# Designing a minibinder for a gamma-butyrobetaine hydroxylase-like N-terminal domain

The target is a bacterial gamma-butyrobetaine hydroxylase-like N-terminal domain-containing protein, possibly represented here by just one domain.

Target sequence: MISPERIQAIGEEIAIRWNDGTETYCSMEKLRKESPSAENKGETDLTGNRIGGSDQKEFPGVKVTGWEIIGGYAIQFVFSDGHNTGIFSYDLLQELSSD

Its binding site spans strands, loops and helices. The strands present hydrophobic side chains such as Ile70, Tyr73 and Ile87, alongside polar Glu68 and Gln76. Pro36 and Ser37 lie in a loop, while Ala38, Glu39 and Asp91 sit in helices.

The binder is a helical protein of 90 residues.

Starting sequence: MSRKEVKRKLKEIEKEAVKAFKKGKPAVEVFDKAMDKALKLGEENPQYLTVVQNFLVKLMNILGQNEKVMKEIKELHDRRYKEFMKKLAQ

Folding the sequences together gives this model.
Amino acid sequence: MISPERIQAIGEEIAIRWNDGTETYCSMEKLRKESPSAENKGETDLTGNRIGGSDQKEFPGVKVTGWEIIGGYAIQFVFSDGHNTGIFSYDLLQELSSD
Amino acid sequence: MSRKEVKRKLKEIEKEAVKAFKKGKPAVEVFDKAMDKALKLGEENPQYLTVVQNFLVKLMNILGQNEKVMKEIKELHDRRYKEFMKKLAQ
């Protein structure tokens, strides 16, 4: 079962050392852009149309200012623009990071 | 049951939860009911438990519309998930 051993803000990236010995890096802007929060992605109504969310696609200068591990399988990030409702599964973090 | 079929059933649970939430049901109640169904699916298909975990995270993101509600959902989730994992270990 993969889990983070160390999470670190380095420059404008989040670096994660995983318990399988691998490391992944994801830019803070990419994390913010891909945040799965309903505030960011919205919800789909019965007709398939998106309700809510944001059309903003670029977040220049955004920083991660904090994080919390959730349930042993996800991380909640806090961003400098006040966004803090995104919960990133470890699988999502692996997908978002280039190896 | 296949990974794809597990994902399909979880998608139906998601749709039901979102519908109930949009009708005004409290987010924590909606999450709890969906979690019950998702954990049953995980118990029956332990090889796909990660798929169930990913679903629960997704649902938290949908229902956790502010910090207060998210805190309530996380507390319920962590308590129930701990008991679920304890049961599986027996």
């Amino acid at each position: 079962m993969i889990s983070p051993e160390r999470i670190q803000a380095i420059g404008e990236e989040i670096a994660i050392r995983w318990n399988d010995g691998t490391e992944t890096y994801c830019s803070m802007e990419k994390l913010r852009k891909e945040s799965p929060s309903a505030e960011n992605k919205g919800e789909t109504d019965l007709t398939g149309n998106r309700i809510g969310g944001s059309d903003q696609k670029e977040f220049p200068g955004v920083k991660v200012t904090g994080w919390e591990i959730i349930g042993g399988y996800a991380i909640q990030f806090v961003f400098s623009d006040g966004h803090n409702t995104g919960i990133f599964s470890y699988d999502l973090l692996q997908e978002l990071s280039s190896d | 049951m296949s990974r794809k079929e597990v994902k399909r059933k979880l998608k139906e649970i998601e749709k039901e939860a979102v519908k109930a939430f949009k009708k005004g049901k409290p987010a924590v109640e909606v999450f709890d009911k969906a979690m019950d169904k998702a954990l049953k699916l995980g118990e029956e298909n332990p090889q796909y438990l990660t798929v169930v975990q990913n679903f629960l995270v997704k649902l938290m993101n949908i229902l956790g519309q502010n910090e207060k509600v998210m805190k309530e959902i996380k507390e319920l989730h962590d308590r129930r998930y701990k008991e679920f994992m304890k049961k599986l270990a027996q």

All structures and binding changes here come from a computer model assessing predicted interfaces, not from measurements. Each variant is built on and compared with the template, the best design so far, which at first is the starting design.

## Variant 1: Asn61Gly + Tyr81Ile

Binder Asn61, in helix 3, packs against target Pro36, Ser37 and Ile87. It hydrogen-bonds to the Ile87 backbone, and its own backbone bonds to that of target Ala38. Binder Tyr81, in helix 4, rests on target Tyr73. Would these mutations help or hurt the interaction?

Result: Hurt, the model predicts. No reliable pose emerges. Both positions lose side-chain atoms that may matter, but their effects cannot be separated.

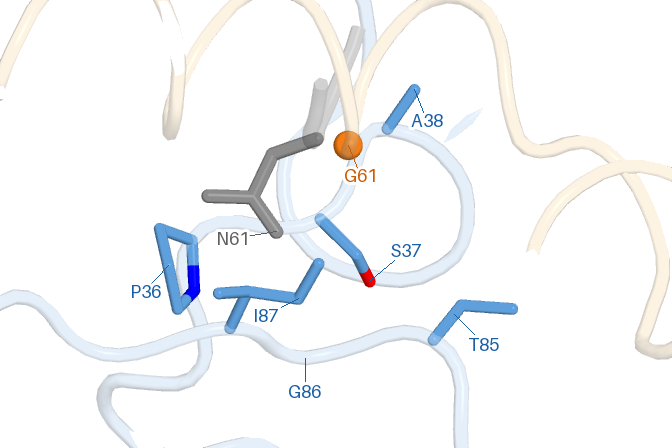
Asn61Gly, with the old side chain in gray, the new residue in orange, and target residues including Pro36, Ser37, Ala38 and Ile87 in blue. These views use one predicted model apiece and draw its polar contacts as dashes; the text goes by what most predictions agree on, which may be fewer bonds.

## Variant 2: Tyr81Met

Here only the binder's Tyr81, which leans on target Tyr73, changes. Is methionine positive, negative or null for predicted affinity?

Result: Null, most likely, so the template stays. Met81 also packs against Tyr73, suggesting that a flexible hydrophobic chain can stand in for the ring in this template.

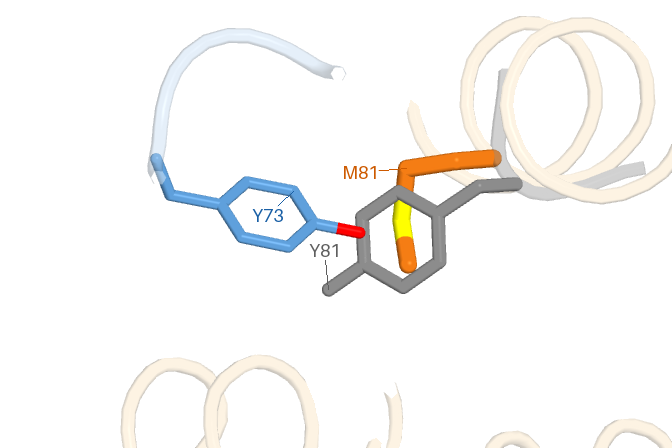
Tyr81Met beside target Tyr73.

## Variant 3: Met70Tyr

Binder Met70, in helix 4, lies against target Ile87. Is there any binding penalty from tyrosine?

Result: Yes, a predicted penalty. The model cannot place the binder with confidence. A broad, rigid ring may not fit where methionine can bend.

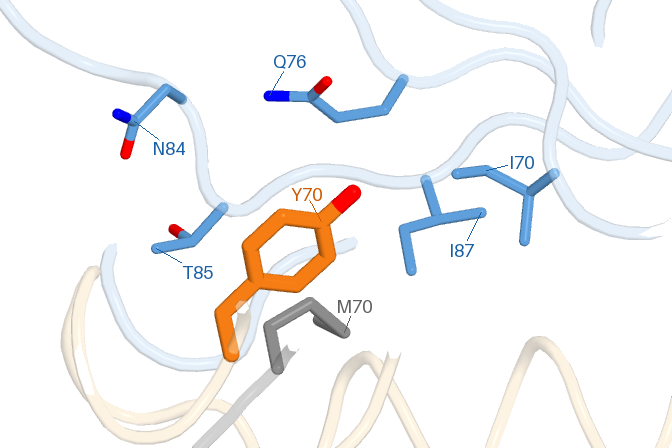
Met70Tyr with target Ile70, Gln76, Asn84, Thr85 and Ile87.

## Variant 4: Lys22Phe

Binder Lys22, in helix 1, only grazes target Glu43, Thr44 and Ile51. Does binding survive phenylalanine intact?

Result: No, predicted binding weakens, and the pose becomes uncertain. Losing a positive charge near Glu43 could contribute, though such faint contacts explain little.

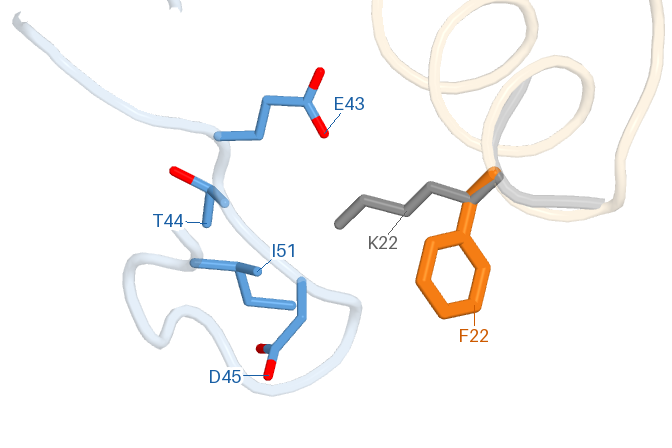
Lys22Phe overlaid on the template's pose, with target Glu43, Thr44, Asp45 and Ile51.

## Variant 5: Asn61Ile

Isoleucine replaces the binder's Asn61, which packs against target Pro36 and Ser37 and bonds to the Ile87 backbone. Can this variant out-bind the template?

Result: No, it is predicted to fall short. There is no dependable pose to inspect, but a hydrocarbon side chain cannot make asparagine's hydrogen bond, a likely cost.

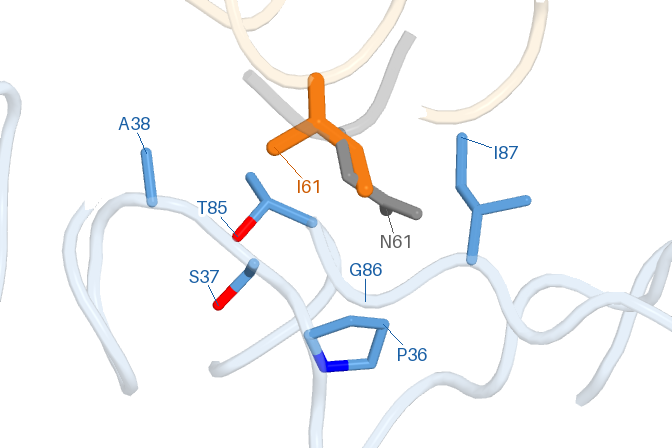
Asn61Ile with target Pro36 to Ala38 and Thr85 to Ile87.

## Variant 6: Asn61Leu

Leucine more closely matches the shape of binder Asn61, which nestles against target Pro36, Ser37 and Ile87. Would it help or hurt?

Result: Hurt, by the model's estimate, with no convincing placement. Similar shape appears insufficient without the polar amide.

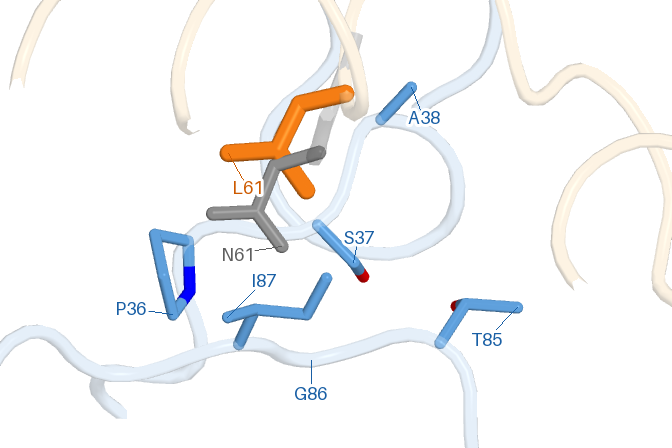
Asn61Leu near target Pro36, Ser37, Ala38 and Ile87.

## Variant 7: Gly64Asp + Met70Gln

Gly64, in a binder loop, brushes target Thr85, while binder Met70 packs against target Ile87. Is the pair positive, negative or null for predicted affinity?

Result: Negative, most likely. The bound arrangement is unresolved. Glutamine may be too polar for Ile87, or aspartate may strain the loop; neither mutation is isolated.

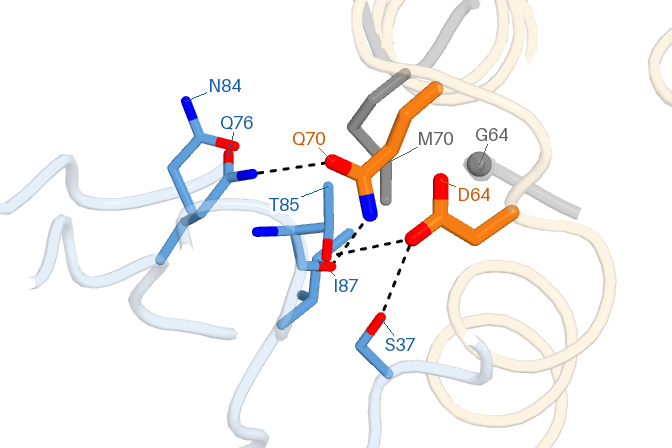
Gly64Asp + Met70Gln with target Ser37, Gln76, Asn84, Thr85 and Ile87.

## Variant 8: Asn61Glu

A longer, charged side chain replaces binder Asn61, the hydrogen-bond partner of the target's Ala38 and Ile87 backbones. Is there any binding penalty?

Result: Yes, a computed penalty, and no trustworthy pose. Charged glutamate cannot donate a side-chain hydrogen bond. Together with isoleucine and leucine, it suggests that this spot prefers a small, neutral amide.

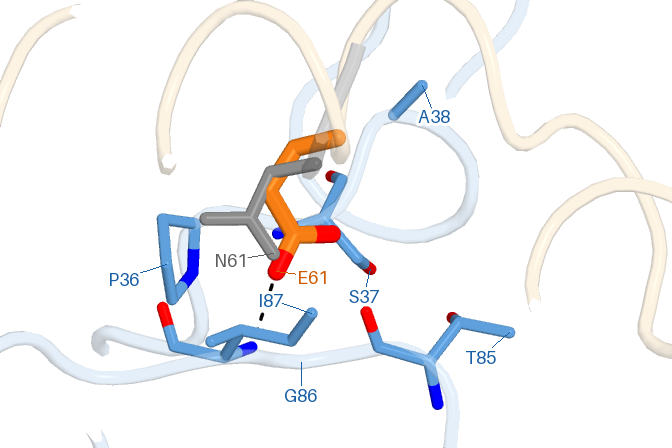
Asn61Glu near target Pro36, Ser37, Ala38 and Ile87.

## Variant 9: Val57Gln

Binder Val57, in helix 3, sits among target Tyr73, Ala74, Ile87 and Ser89. Does binding survive glutamine intact?

Result: No, it weakens in the model, which settles on no clear pose. A longer polar chain probably suits this largely hydrophobic patch less well than compact valine.

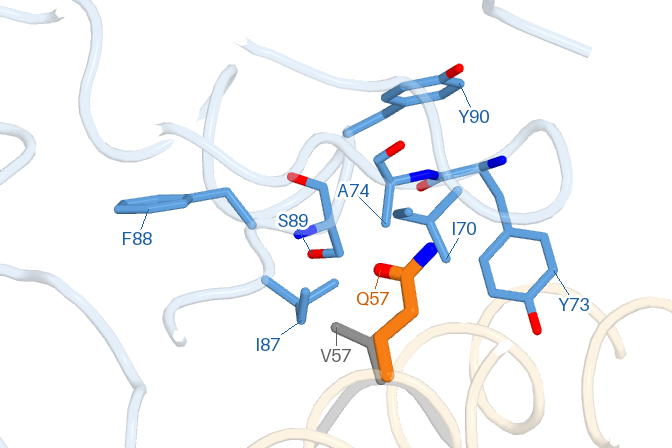
Val57Gln overlaid on the template's pose, near target Tyr73, Ala74, Ile87 and Ser89.

## Variant 10: Glu67His + Tyr81Phe

In binder helix 4, Glu67 lightly touches target Asn84 and Thr85, and Tyr81 rests on target Tyr73. Can this variant out-bind the template?

Result: No, its predicted binding falls short, and its placement is doubtful. Because position 81 tolerates methionine in this template, histidine at 67 is a plausible cause, but an unproven one.

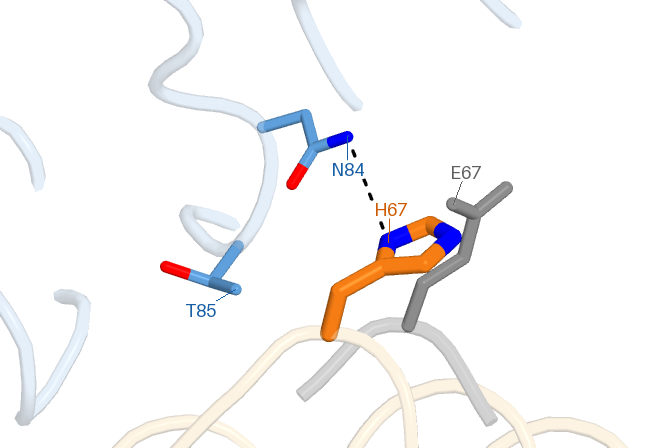
Glu67His with target Asn84 and Thr85.

## Variant 11: Gln65Lys

Gln65, in a binder loop, has no lasting contact with the target. Would lysine help or hurt the interaction?

Result: Help, according to the prediction, and this variant becomes the template. Lys65 just reaches target Glu39, so charge attraction may contribute, although the contact is faint. Elsewhere, binder Asp78 now lies close to target Glu68, a potentially repulsive pairing.

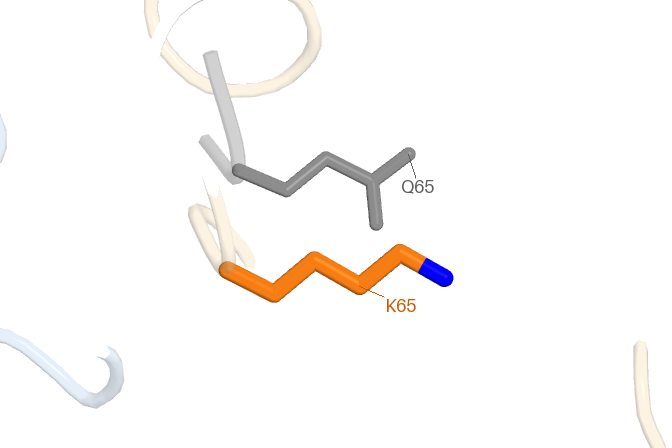
Gln65Lys, with no target residue near enough to draw.

## Variant 12: Gln53Gly

Binder Gln53, in helix 3, packs against target Met1 and Tyr73. Is removing its side chain positive, negative or null for predicted affinity?

Result: Positive, most likely, and Gly53 joins Lys65 in the template. Glycine hardly touches Tyr73, but binder Val57 regains packing against target Ala74, and binder Tyr81 gains a hydrogen bond to the target's Gly72 backbone. Removing bulk may let the helices settle better around Tyr73.

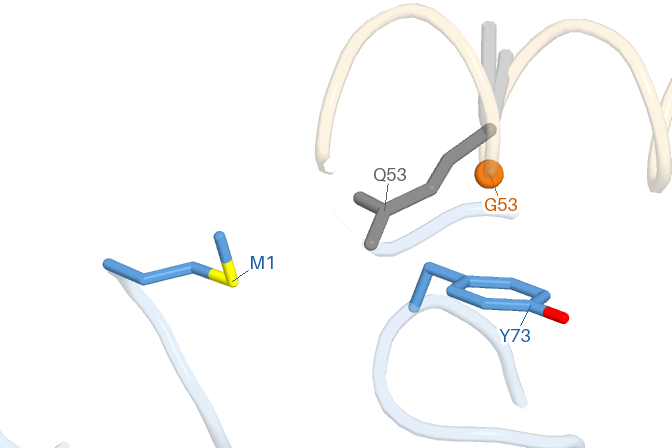
Gln53Gly with target Met1 and Tyr73.

## Variant 13: Thr50Asn

Binder Thr50, in helix 3, skims target Met1. Is there any binding penalty from asparagine?

Result: None is predicted, and no bonus either. Asn50 makes the same glancing contact, which probably contributes little. The template keeps threonine.

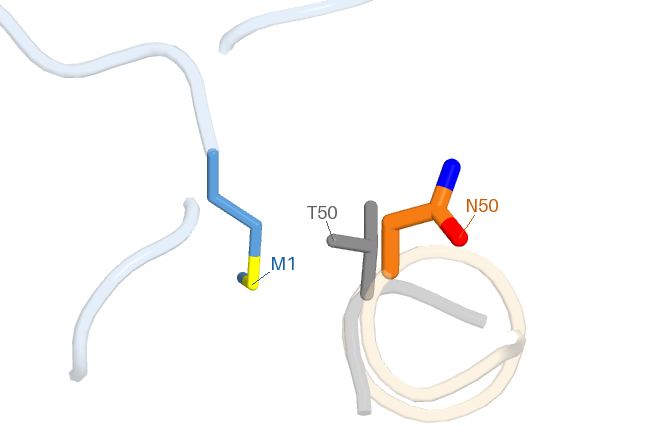
Thr50Asn beside target Met1.

## Variant 14: Leu56Tyr + Tyr81Leu

Binder Leu56, in helix 3, grazes target Tyr73. Binder Tyr81 now packs against target Gly71 and Tyr73 and bonds to the Gly72 backbone. Does binding survive both mutations intact?

Result: No, it is expected to weaken. Tyr56 still only grazes Tyr73, while Leu81 keeps the packing but loses the hydrogen bond. Binder Met60 gains contact with target Ile87, and binder His77 loses contact with target Ile70. The losses may outweigh the gain, though neither mutation can be blamed alone.

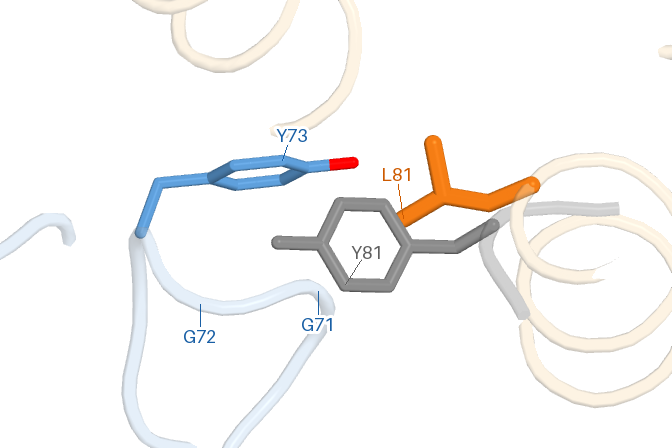
Tyr81Leu with target Gly71, Gly72 and Tyr73.

## Variant 15: Tyr81Gln

Glutamine replaces binder Tyr81, which contacts target Gly71, Gly72 and Tyr73. Can this variant out-bind the template?

Result: No, it falls short in the prediction. Gln81 packs against Gly71 and bonds to its backbone, but loses both the Gly72 bond and the Tyr73 packing. The new hydrogen bond apparently cannot replace them.

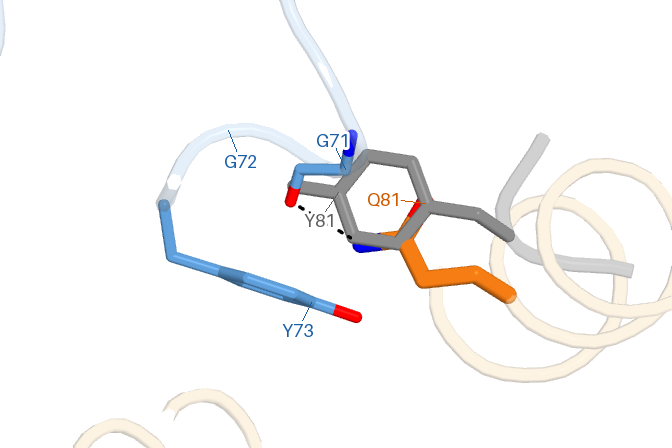
Tyr81Gln with target Gly71, Gly72 and Tyr73.

## Variant 16: Lys68Glu

Binder Lys68, in helix 4, makes no consistent contact with the target. Would reversing its charge help or hurt?

Result: Neither, really, in the model. Glu68 also stays clear of the target, which probably explains the tie. The template is unchanged.

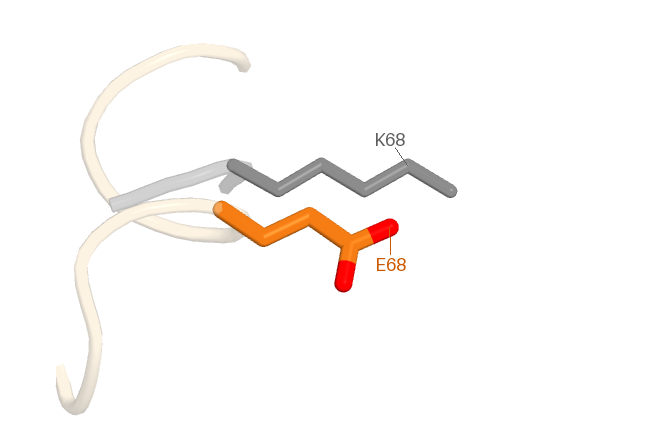
Lys68Glu, with no target residue near enough to draw.

## Variant 17: Val57Gln + Tyr81Gln

Binder Val57 packs among target Tyr73, Ala74, Ile87 and Ser89, while binder Tyr81 engages target Gly71 to Tyr73. Are two glutamines positive, negative or null for predicted affinity?

Result: Negative, most likely, and by a wide margin. No credible pose is found. Each mutation is unfavorable alone, Val57Gln on an earlier template, and together they probably disrupt two of the binder's holds on Tyr73.

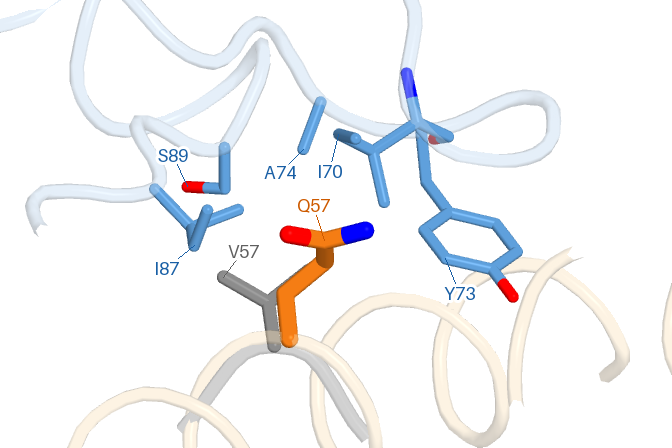
Val57Gln overlaid on the template's pose, with target Ile70, Tyr73, Ala74, Ile87 and Ser89.

## Variant 18: Phe55Leu + Asp78Asn

Binder Phe55, in helix 3, has no persistent target contact. Binder Asp78, in helix 4, sits near target Glu68, which is also negatively charged. Is there any binding penalty from this pair?

Result: None; it is a predicted bonus, and both mutations enter the template. Asn78 hydrogen-bonds to Glu68, while Leu55 stays off the interface. Binder Met60 and Lys74 gain packing against target Ile87 and Glu68, respectively. Trading repulsion for a hydrogen bond is a plausible explanation, but an indirect effect of Leu55 cannot be excluded.

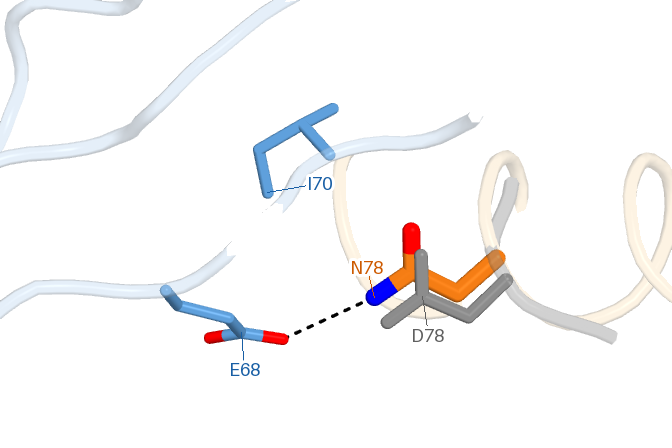
Asp78Asn with target Glu68 and Ile70.

## Variant 19: Lys68Glu

In the updated template, binder Lys68 still has no regular partner on the target. Can the glutamate variant out-bind this template?

Result: No, it is predicted to tie, and lysine stays. Glu68 again finds no partner, suggesting that charge here matters little.

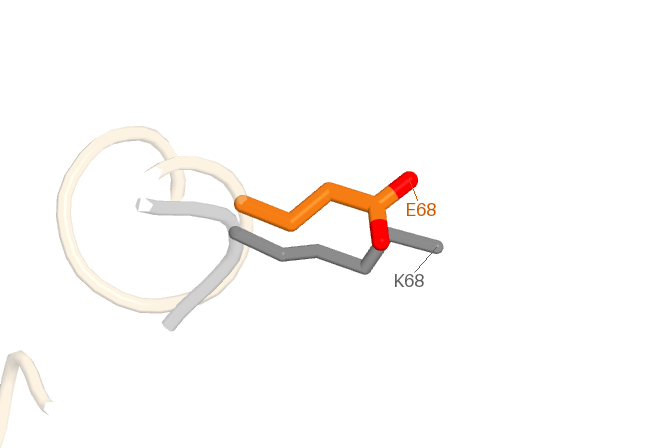
Lys68Glu, with no target residue within drawing range.

## The final design

The best design overall is variant 18, carrying Gln53Gly + Phe55Leu + Gln65Lys + Asp78Asn. Its predicted binding is far better than the starting design's, and its interface is modelled with confidence.

Final sequence: MSRKEVKRKLKEIEKEAVKAFKKGKPAVEVFDKAMDKALKLGEENPQYLTVVGNLLVKLMNILGKNEKVMKEIKELHNRRYKEFMKKLAQ

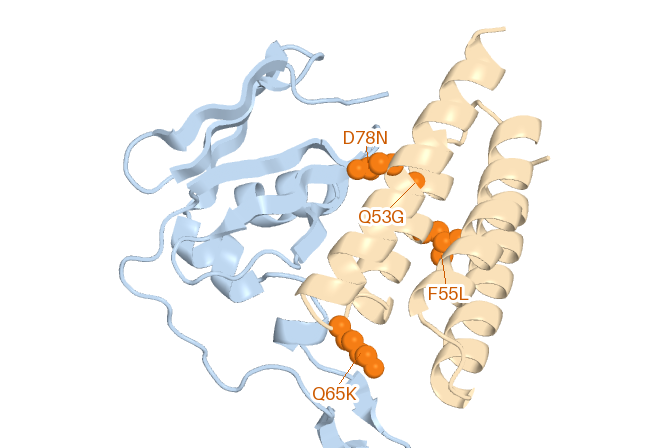
The whole final complex, with the target in pale blue, the binder in pale orange, and side chains that differ from the start as orange spheres.

## What this target wants from a binder

The predictions favor hydrophobic packing on target Ile70, Tyr73 and Ile87, bordered by hydrogen bonds. On binder helix 3, that means compact Val57 and the small amide of Asn61. On helix 4, it means flexible Met70, and Tyr81, which combines packing with a backbone hydrogen bond. Methionine ties with tyrosine at 81, but is tested only before that bond appears.

Other binder residues support the modelled interface without being tested. Asn54 bonds to target Asp91, Met60 packs against target Ile70 and Ile87, and His77 bonds to target Tyr73. Lys74 forms a salt bridge with target Glu68 and bonds to target Gln76. Binder Glu67, changed only in a pair, bonds to target Asn84 in the final model.

Around this core, the predictions favor glycine at binder position 53, lysine at 65 near target Glu39, and probably a neutral amide at 78 facing target Glu68. The mutations tried at binder positions 50 and 68 make little difference. The predictions argue against glutamine at 57 or 81, hydrophobic or acidic replacements at 61, tyrosine at 70 and phenylalanine at 22.